Mutations in an antibody Fv modelled against a bacterial tetratricopeptide repeat protein

The starting design was an antibody Fv modelled across the helices and loops of a bacterial tetratricopeptide repeat protein. All structures and binding effects were computed, not measured, and may be mistaken. Residues are numbered sequentially along each chain.

Starting design: VH: QVQLQQSGAELAKPGASVNLSCKASGYTFTDYHIHWVKQRPGQGLEWIGYINPFDGDTSYNQQFKDKATLTADKSSSTAYMQLSRLTYEDSSVYYCARLEGPVDRDSPPFVVWGTGTTVTVSS VL: DVLMTQIPLSLPVSLGDQASISCRSSQNVEEYADLAWYEWYLQKPGQSPKLLIYKISNRYSGVPDRFSGSGSGTDFTLKISRVEAEDLGVYYCFQSFLGTATFGSGTKLEIK

Target: VKQDYLKAREWFEKAANQGYVNAQYNLGMMYVNGYGVKQDYLKAKEYFGKACDNKDQDACRNYKILNQQGY

Backbone model:
Amino acid sequence: VKQDYLKAREWFEKAANQGYVNAQYNLGMMYVNGYGVKQDYLKAKEYFGKACDNKDQDACRNYKILNQQGY
Amino acid sequence: QVQLQQSGAELAKPGASVNLSCKASGYTFTDYHIHWVKQRPGQGLEWIGYINPFDGDTSYNQQFKDKATLTADKSSSTAYMQLSRLTYEDSSVYYCARLEGPVDRDSPPFVVWGTGTTVTVSS
Amino acid sequence: DVLMTQIPLSLPVSLGDQASISCRSSQNVEEYADLAWYEWYLQKPGQSPKLLIYKISNRYSGVPDRFSGSGSGTDFTLKISRVEAEDLGVYYCFQSFLGTATFGSGTKLEIK
Repeated sequence: VKQDYLKAREWFEKAANQGYVNAQYNLGMMYVNGYGVKQDYLKAKEYFGKACDNKDQDACRNYKILNQQGY
Repeated sequence: QVQLQQSGAELAKPGASVNLSCKASGYTFTDYHIHWVKQRPGQGLEWIGYINPFDGDTSYNQQFKDKATLTADKSSSTAYMQLSRLTYEDSSVYYCARLEGPVDRDSPPFVVWGTGTTVTVSS
Repeated sequence: DVLMTQIPLSLPVSLGDQASISCRSSQNVEEYADLAWYEWYLQKPGQSPKLLIYKISNRYSGVPDRFSGSGSGTDFTLKISRVEAEDLGVYYCFQSFLGTATFGSGTKLEIK
């Protein structure tokens, strides 16, 4: 199934912890939206921050927006 | 195939409550929110709110916060909306829908709408 | 909450005309980056809405290339280069951001 994010979450978490930027971005989006997880904007901001540190400019913008919204 | 199957038409009196159901199939129910949308005859779409089936958390349009209560049952993959204190203005078609965008920025969304449940409030 | 204004409410056309429908958001459409979703839907009589455009400008699968979307500043726009009979119906813009969503008021595309 193309969009079964619950099954992919554990793999994304392992990859994100190893510094893979696309996994960090995707986990940020999963936590912003609550896809197969409890929605958590602070955790989303943490993952976008990691991806931003790895030069993902979309993640940098998302981090900034969440920060501006008070998270 | 992904489907949202909605319960049948409801006829109710003013002041009553109704419960509408939306059964999901073809995907992992807890992966996505279920949105609810109202459409009065000849009128536009109004977003009511959503439920996250993963933990039961909800978000509501403030206009509907005292009208609608959203719940989900993981074991049956079914979302529910209760409409309370019905008035004639609650007569509408109510849709459930999966309206979420993709997690992966390079992927299209996977949008699914139910066929709608007609609620008629009549004395 | 983000306010959205959809114009026009009714758009009478002849077949083959160009058509343009706009939504104005109270927020700049690029300001929220990937955290906001901007879409266009078409609802034909007796049917559920169908997705036409996602992420401002991307056509959904099966949507003819006469449909295009764009966005700049506070506006995002749907254009139909040559209206065909199957395009008639009511068009809705849609935005979601951080747990809330809004549909535009709708634009009825109808024969003049």

Heavy-chain CDR-H1 and CDR-H2 lay along target Q3–Y5 and the target's G34–K38 loop. In CDR-H3, heavy-chain V103 sat among target Y5, N26, M30 and Y35, while heavy-chain R105 formed salt bridges with target D56 and D58. The light chain covered a helical face, with its L35 against target V32, F48, N62, I65 and L66. Each round mutated the best design so far, called the reference.

In round 1, heavy-chain N52V + F54I + light-chain F97A was expected to weaken binding. In CDR-H2, valine could not reproduce the asparagine's hydrogen bonds to the backbone of target G34 and V37, and isoleucine fell short of target K38. In CDR-L3, alanine gave up the ring's contact with target I65 and Q69. Any of these losses could have contributed.

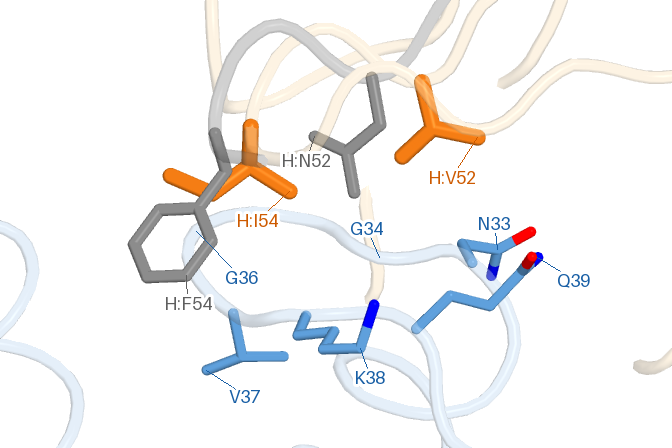
Heavy-chain F54I and N52V beside target G34, G36, V37 and K38, with old side chains gray, new ones orange and target residues blue. In every panel, a dashed line is a polar contact in that particular model; some don't hold up in repeat predictions, and the text doesn't count them.

In round 2, predicted binding strength for heavy-chain N52Y + P109L was lower than for the reference. Tyrosine touched target Y35 and bonded to the backbone of target G36, but the original bonds to that loop disappeared, as did some CDR-H1 contacts with target Y5. The compact asparagine probably suited the loop better. Position 109, in CDR-H3, had no lasting contact either way.

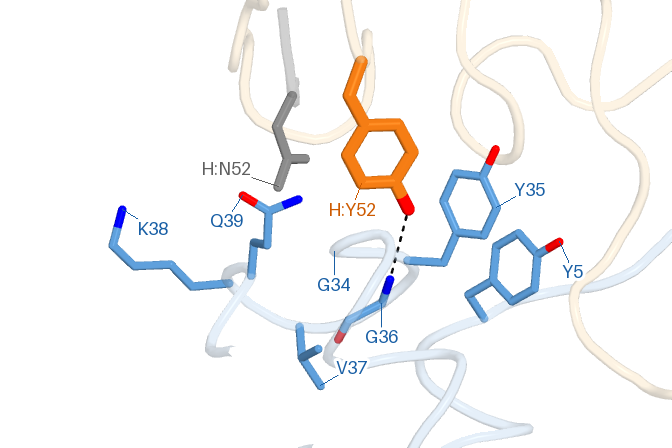
Heavy-chain N52Y beside target G34, Y35, G36 and V37.

In round 3, heavy-chain D31S + D55N + light-chain L98S made the binder stick about as tightly as before in the model. In CDR-H1, serine replaced a like-charge approach to target D4 with a hydrogen bond. Heavy-chain N55, however, lost the salt bridge to target K38, and light-chain S98 exchanged contact with target L66 and Q69 for hydrogen bonding around target V32 and Y41. Gains and losses may have cancelled.

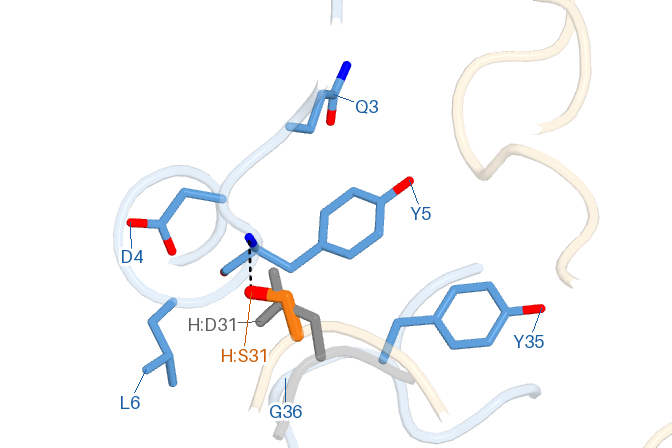
Heavy-chain D31S beside target D4, Y5 and G36.

In round 4, heavy-chain F54L + E100D was expected to improve binding, and it became the reference. Leucine retained only the contact with target V37. The shorter acid in CDR-H3 stayed against target Y35 without the glutamate's hydrogen bond. Meanwhile, heavy-chain H33 gained a bond to the backbone of target G34 and contact with target Y35. Smaller side chains may have let the loop settle against the histidine, though neither mutation was tested alone.

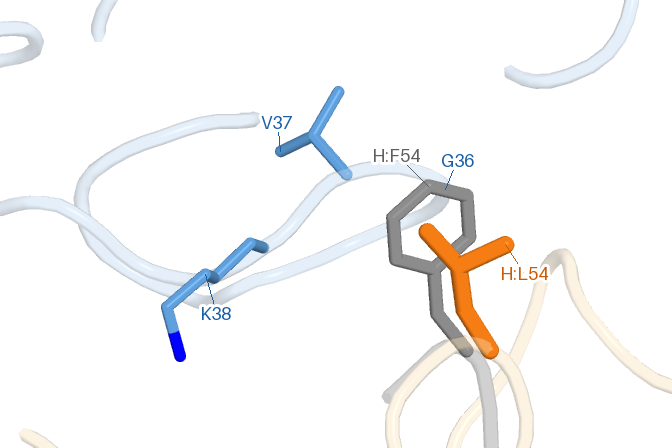
Heavy-chain F54L beside target G36, V37 and K38.

In round 5, computed binding for heavy-chain V103G + light-chain A101G fell below that of the reference. Glycine bonded to target Y5 through its backbone but vacated the largely hydrophobic site at target N26, M30 and Y35. Heavy-chain H33 also lost its new contacts. Light-chain position 101 had no persistent contact, making the missing valine the likelier cause.

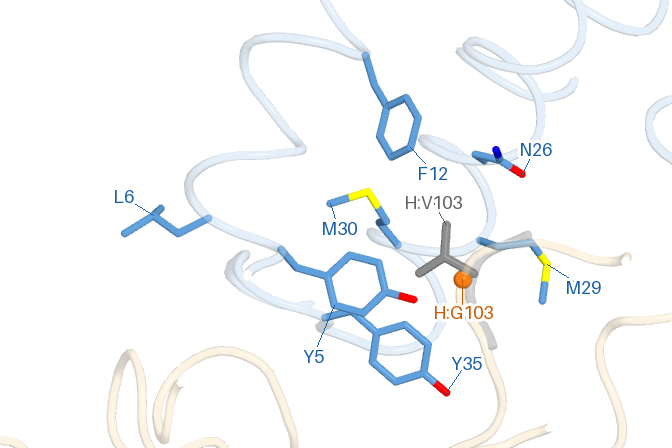
Heavy-chain V103G beside target Y5, N26, M30 and Y35.

In round 6, heavy-chain S107A + F110N + light-chain A33S made the binder stick more tightly in the model, and all were carried forward. In CDR-L1, the serine hydroxyl bonded to target N62, whereas alanine had rested against target R61. Light-chain Y32 now met that arginine, and heavy-chain T28 bonded to the backbone of target Q3. Neither CDR-H3 position held a stable contact, and individual contributions remained unresolved.

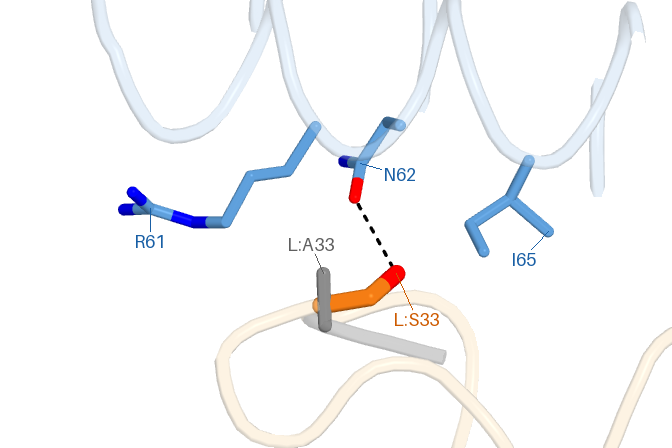
Light-chain A33S beside target R61, N62 and I65.

In round 7, heavy-chain D31N + L54F + D100E was expected to weaken binding. Asparagine lost the aspartate's bonds to the backbone of target D4 and Y5. The restored phenylalanine reached target G36 and K38 again, and glutamate stayed beside target Y35, but heavy-chain H33 lost target G34 and Y35. This fitted the interpretation of round 4.

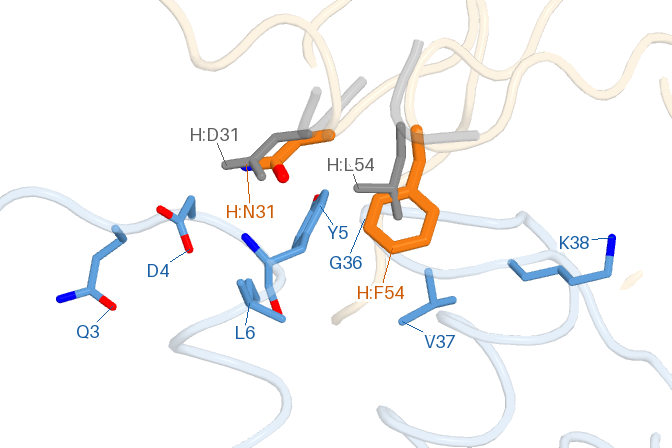
Heavy-chain D31N and L54F beside target D4, Y5, G36, V37 and K38.

In round 8, predicted binding strength for heavy-chain L54N + V103Y was about level with the reference, which was retained. Asparagine let go of target V37, and heavy-chain H33 again lost target G34 and Y35. Tyrosine preserved the valine's contacts and extended to target F12, so added aromatic contact may have offset the losses.

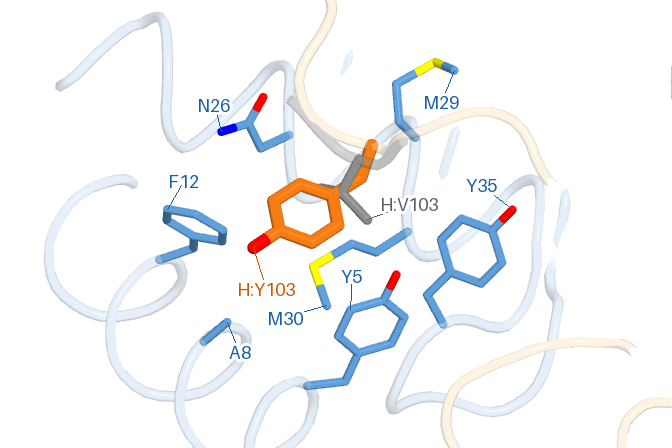
Heavy-chain V103Y beside target Y5, F12, N26, M30 and Y35.

In round 9, heavy-chain D31N + light-chain Y32Q left the binder's modelled grip essentially unchanged. Asparagine again lost the aspartate's hydrogen bonds but gained a backbone bond to target G36. Glutamine kept a backbone bond to target R61 without the ring's contact, while light-chain E31 met R61 and paired with target K64. Heavy-chain D31N alone thus seemed unlikely to explain round 7.

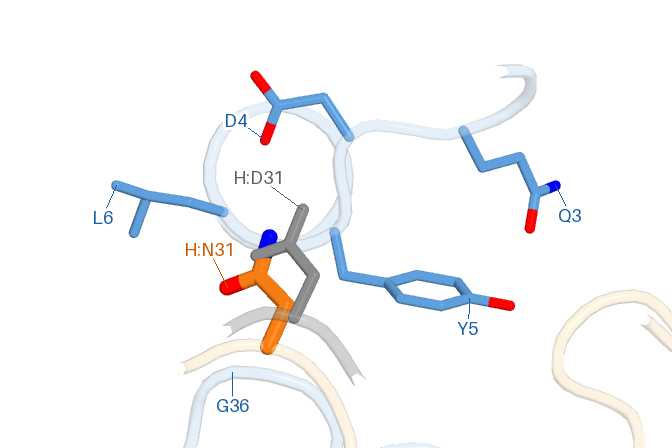
Heavy-chain D31N beside target D4, Y5 and G36.

In round 10, light-chain W37Q + T100L was expected to improve binding, and it became the reference. Neither original residue had a lasting target contact. The new CDR-L1 glutamine only grazed target Y35, and the CDR-L3 leucine remained out of contact. Light-chain Y32 shifted from target R61 to I65, and light-chain S33 lost its bond to target N62. These contacts did not explain the gain.

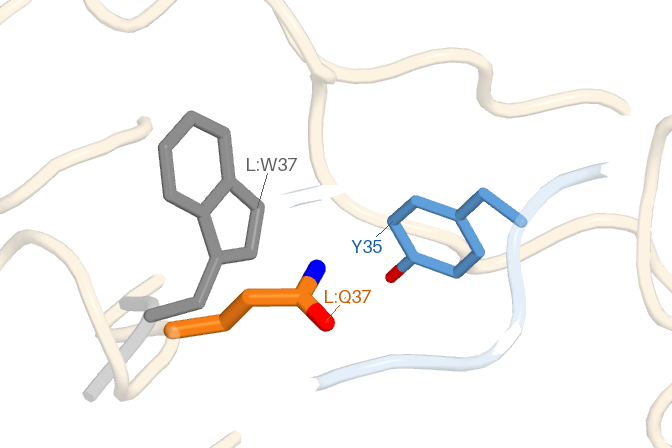
Light-chain W37Q near target Y35.

In round 11, computed binding for heavy-chain L54I + light-chain E31D roughly matched the reference, which stayed in place. Isoleucine covered target G36 and V37 as leucine now did, and both CDR-L1 acids merely brushed the target near I65. These conservative exchanges appeared tolerated, pointing toward the other mutations in round 1.

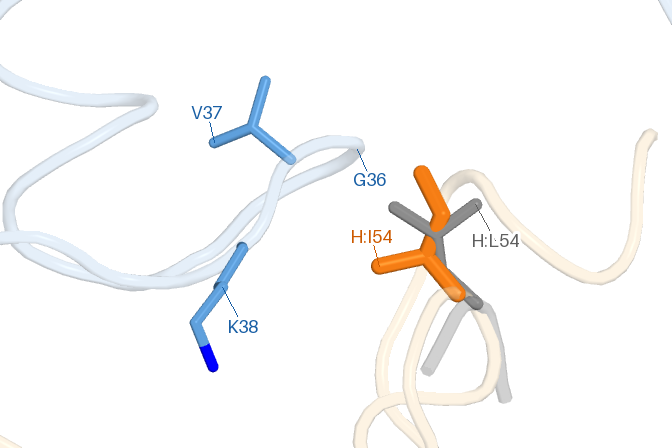
Heavy-chain L54I beside target G36, V37 and K38.

In round 12, heavy-chain D31Q + H33D + V103Y made the binder stick far less tightly in the model. Glutamine bonded to target D4, and tyrosine again reached target F12. Aspartate, however, lost the histidine's bonds to the backbone of target N33 and G34 and its contact with target Y35. Because heavy-chain V103Y had been tolerated in round 8, H33D was the leading suspect, although it was not isolated.

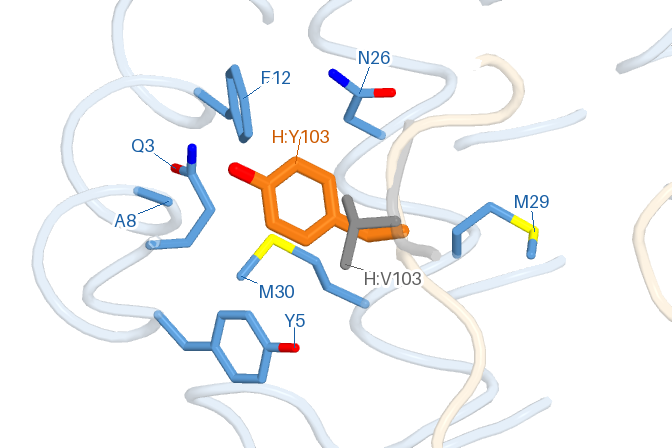
Heavy-chain V103Y beside target Y5, F12, N26 and M30.

In round 13, heavy-chain D55T + light-chain L35I was expected to leave binding about as it was, and it was not adopted. Threonine lay against target K38, which the aspartate had scarcely reached, while heavy-chain D57 supplied a salt bridge to that lysine. Isoleucine kept the leucine's contacts with target V32, F48, N62, I65 and L66, suggesting that this mostly hydrophobic patch accepted either shape.

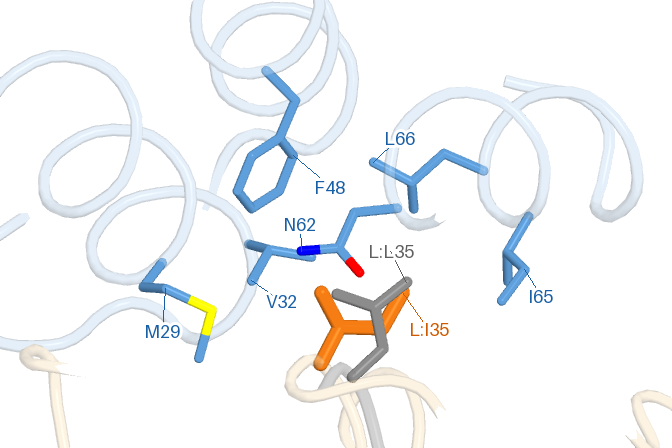
Light-chain L35I among target V32, F48, N62, I65 and L66.

In round 14, predicted binding strength for heavy-chain Y27D + V103L was lower than for the reference. Leucine reached target F12 but lost target N26, which both valine and tyrosine had touched. Position 27 made no persistent contact, although replacing its ring with a charge could have disturbed CDR-H1. The two effects could not be separated.

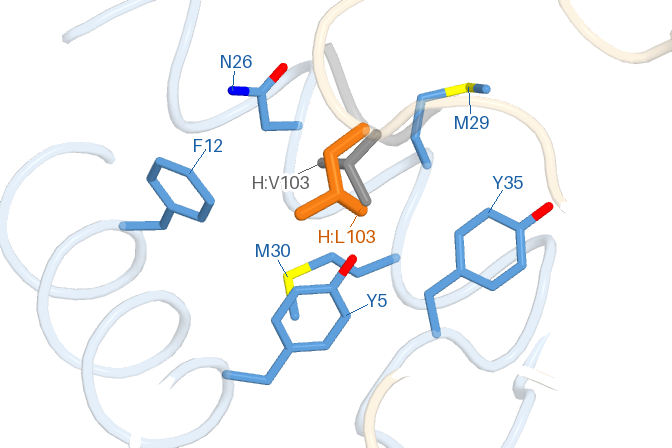
Heavy-chain V103L beside target Y5, F12, N26, M30 and Y35.

In round 15, heavy-chain G101H + V103A loosened the binder's modelled hold. Histidine preserved the glycine's backbone bond to target Y35, but alanine reached only target Y5, abandoning N26, M30 and Y35. Heavy-chain H33 and N52 also lost bonds to the target loop. As in round 5, a small residue probably underfilled the site.

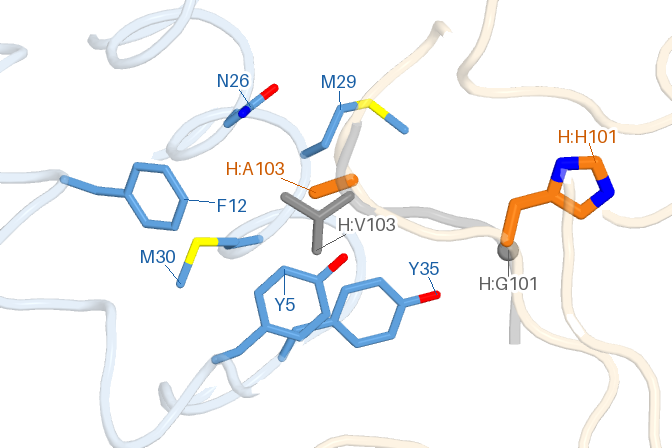
Heavy-chain V103A and G101H beside target Y5, N26, M30 and Y35.

In round 16, heavy-chain D31I + light-chain Y32F was expected to weaken binding. Isoleucine removed the like-charge approach to target D4 and traded a bond to the backbone of target Y5 for one to target G36. Phenylalanine only skimmed target I65, where tyrosine had rested. Both positions may have preferred some polarity, but the contacts did not settle this.

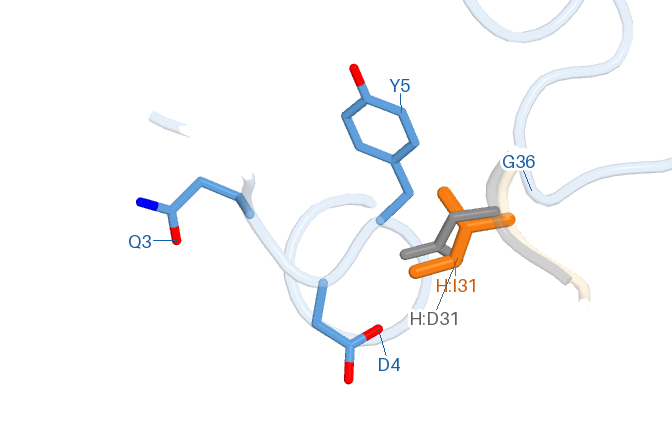
Heavy-chain D31I beside target D4, Y5 and G36.

In round 17, computed binding for heavy-chain Y27G + D55T + D100M was far below the reference. Methionine remained against target Y35, but heavy-chain H33 lost target G34 and Y35, as it had when glutamate was restored. Threonine again met target K38, an arrangement tolerated in round 13. The longer residue at position 100, or a CDR-H1 loosened by glycine at the noncontacting position 27, was therefore more likely responsible.

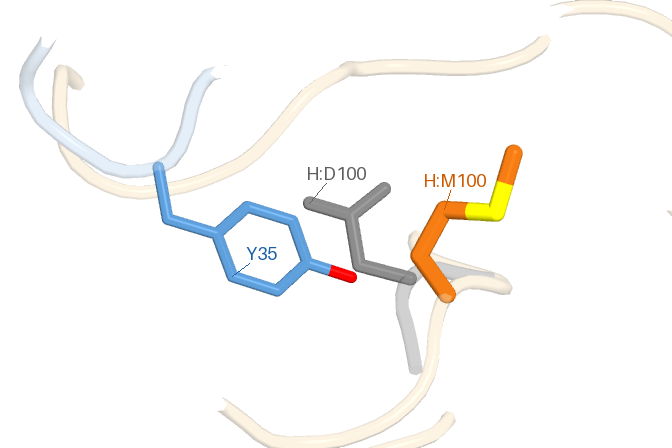
Heavy-chain D100M beside target Y35.

The best design was the round 10 reference, carrying heavy-chain F54L + E100D + S107A + F110N and light-chain A33S + W37Q + T100L. It was predicted to bind far better than the starting design, with a confidently modelled interface.

Final design: VH: QVQLQQSGAELAKPGASVNLSCKASGYTFTDYHIHWVKQRPGQGLEWIGYINPLDGDTSYNQQFKDKATLTADKSSSTAYMQLSRLTYEDSSVYYCARLDGPVDRDAPPNVVWGTGTTVTVSS VL: DVLMTQIPLSLPVSLGDQASISCRSSQNVEEYSDLAQYEWYLQKPGQSPKLLIYKISNRYSGVPDRFSGSGSGTDFTLKISRVEAEDLGVYYCFQSFLGLATFGSGTKLEIK

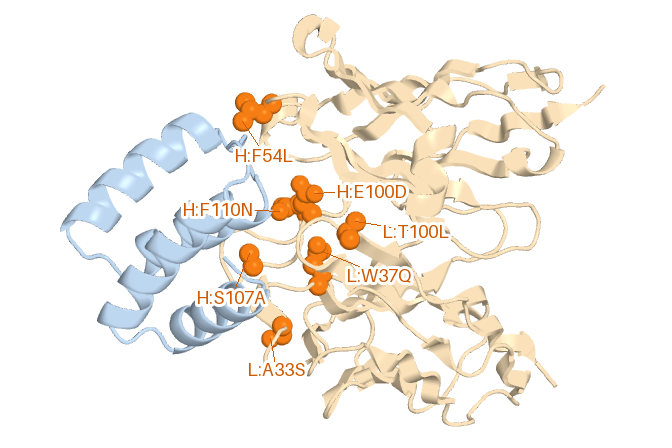
The final complex, with the target pale blue, the binder pale orange and side chains that differ from the start as orange spheres.

Overall, the predictions favored a close fit around the target's G34–V37 loop: heavy-chain H33 and N52 hydrogen-bonding to its backbone, leucine or isoleucine at heavy-chain position 54, and the short heavy-chain D100 beside target Y35. Heavy-chain position 103 appeared to need enough bulk to span target Y5, N26, M30 and Y35, with valine retained and tyrosine tolerated in one combination. On the helical face, light-chain position 35 suited leucine or isoleucine, with light-chain F97 and L98 covering target I65, Q69 and Y41. Heavy-chain R105 supplied a positive charge for target D56 and D58 but was never varied.

The predictions disfavored designs that replaced heavy-chain Y27, H33 or N52, lengthened heavy-chain D100, or put glycine, alanine or leucine at heavy-chain position 103. Neutralizing heavy-chain D31 brought no predicted gain, despite the nearby target D4. Because mutations always came in groups, these preferences remained inferences.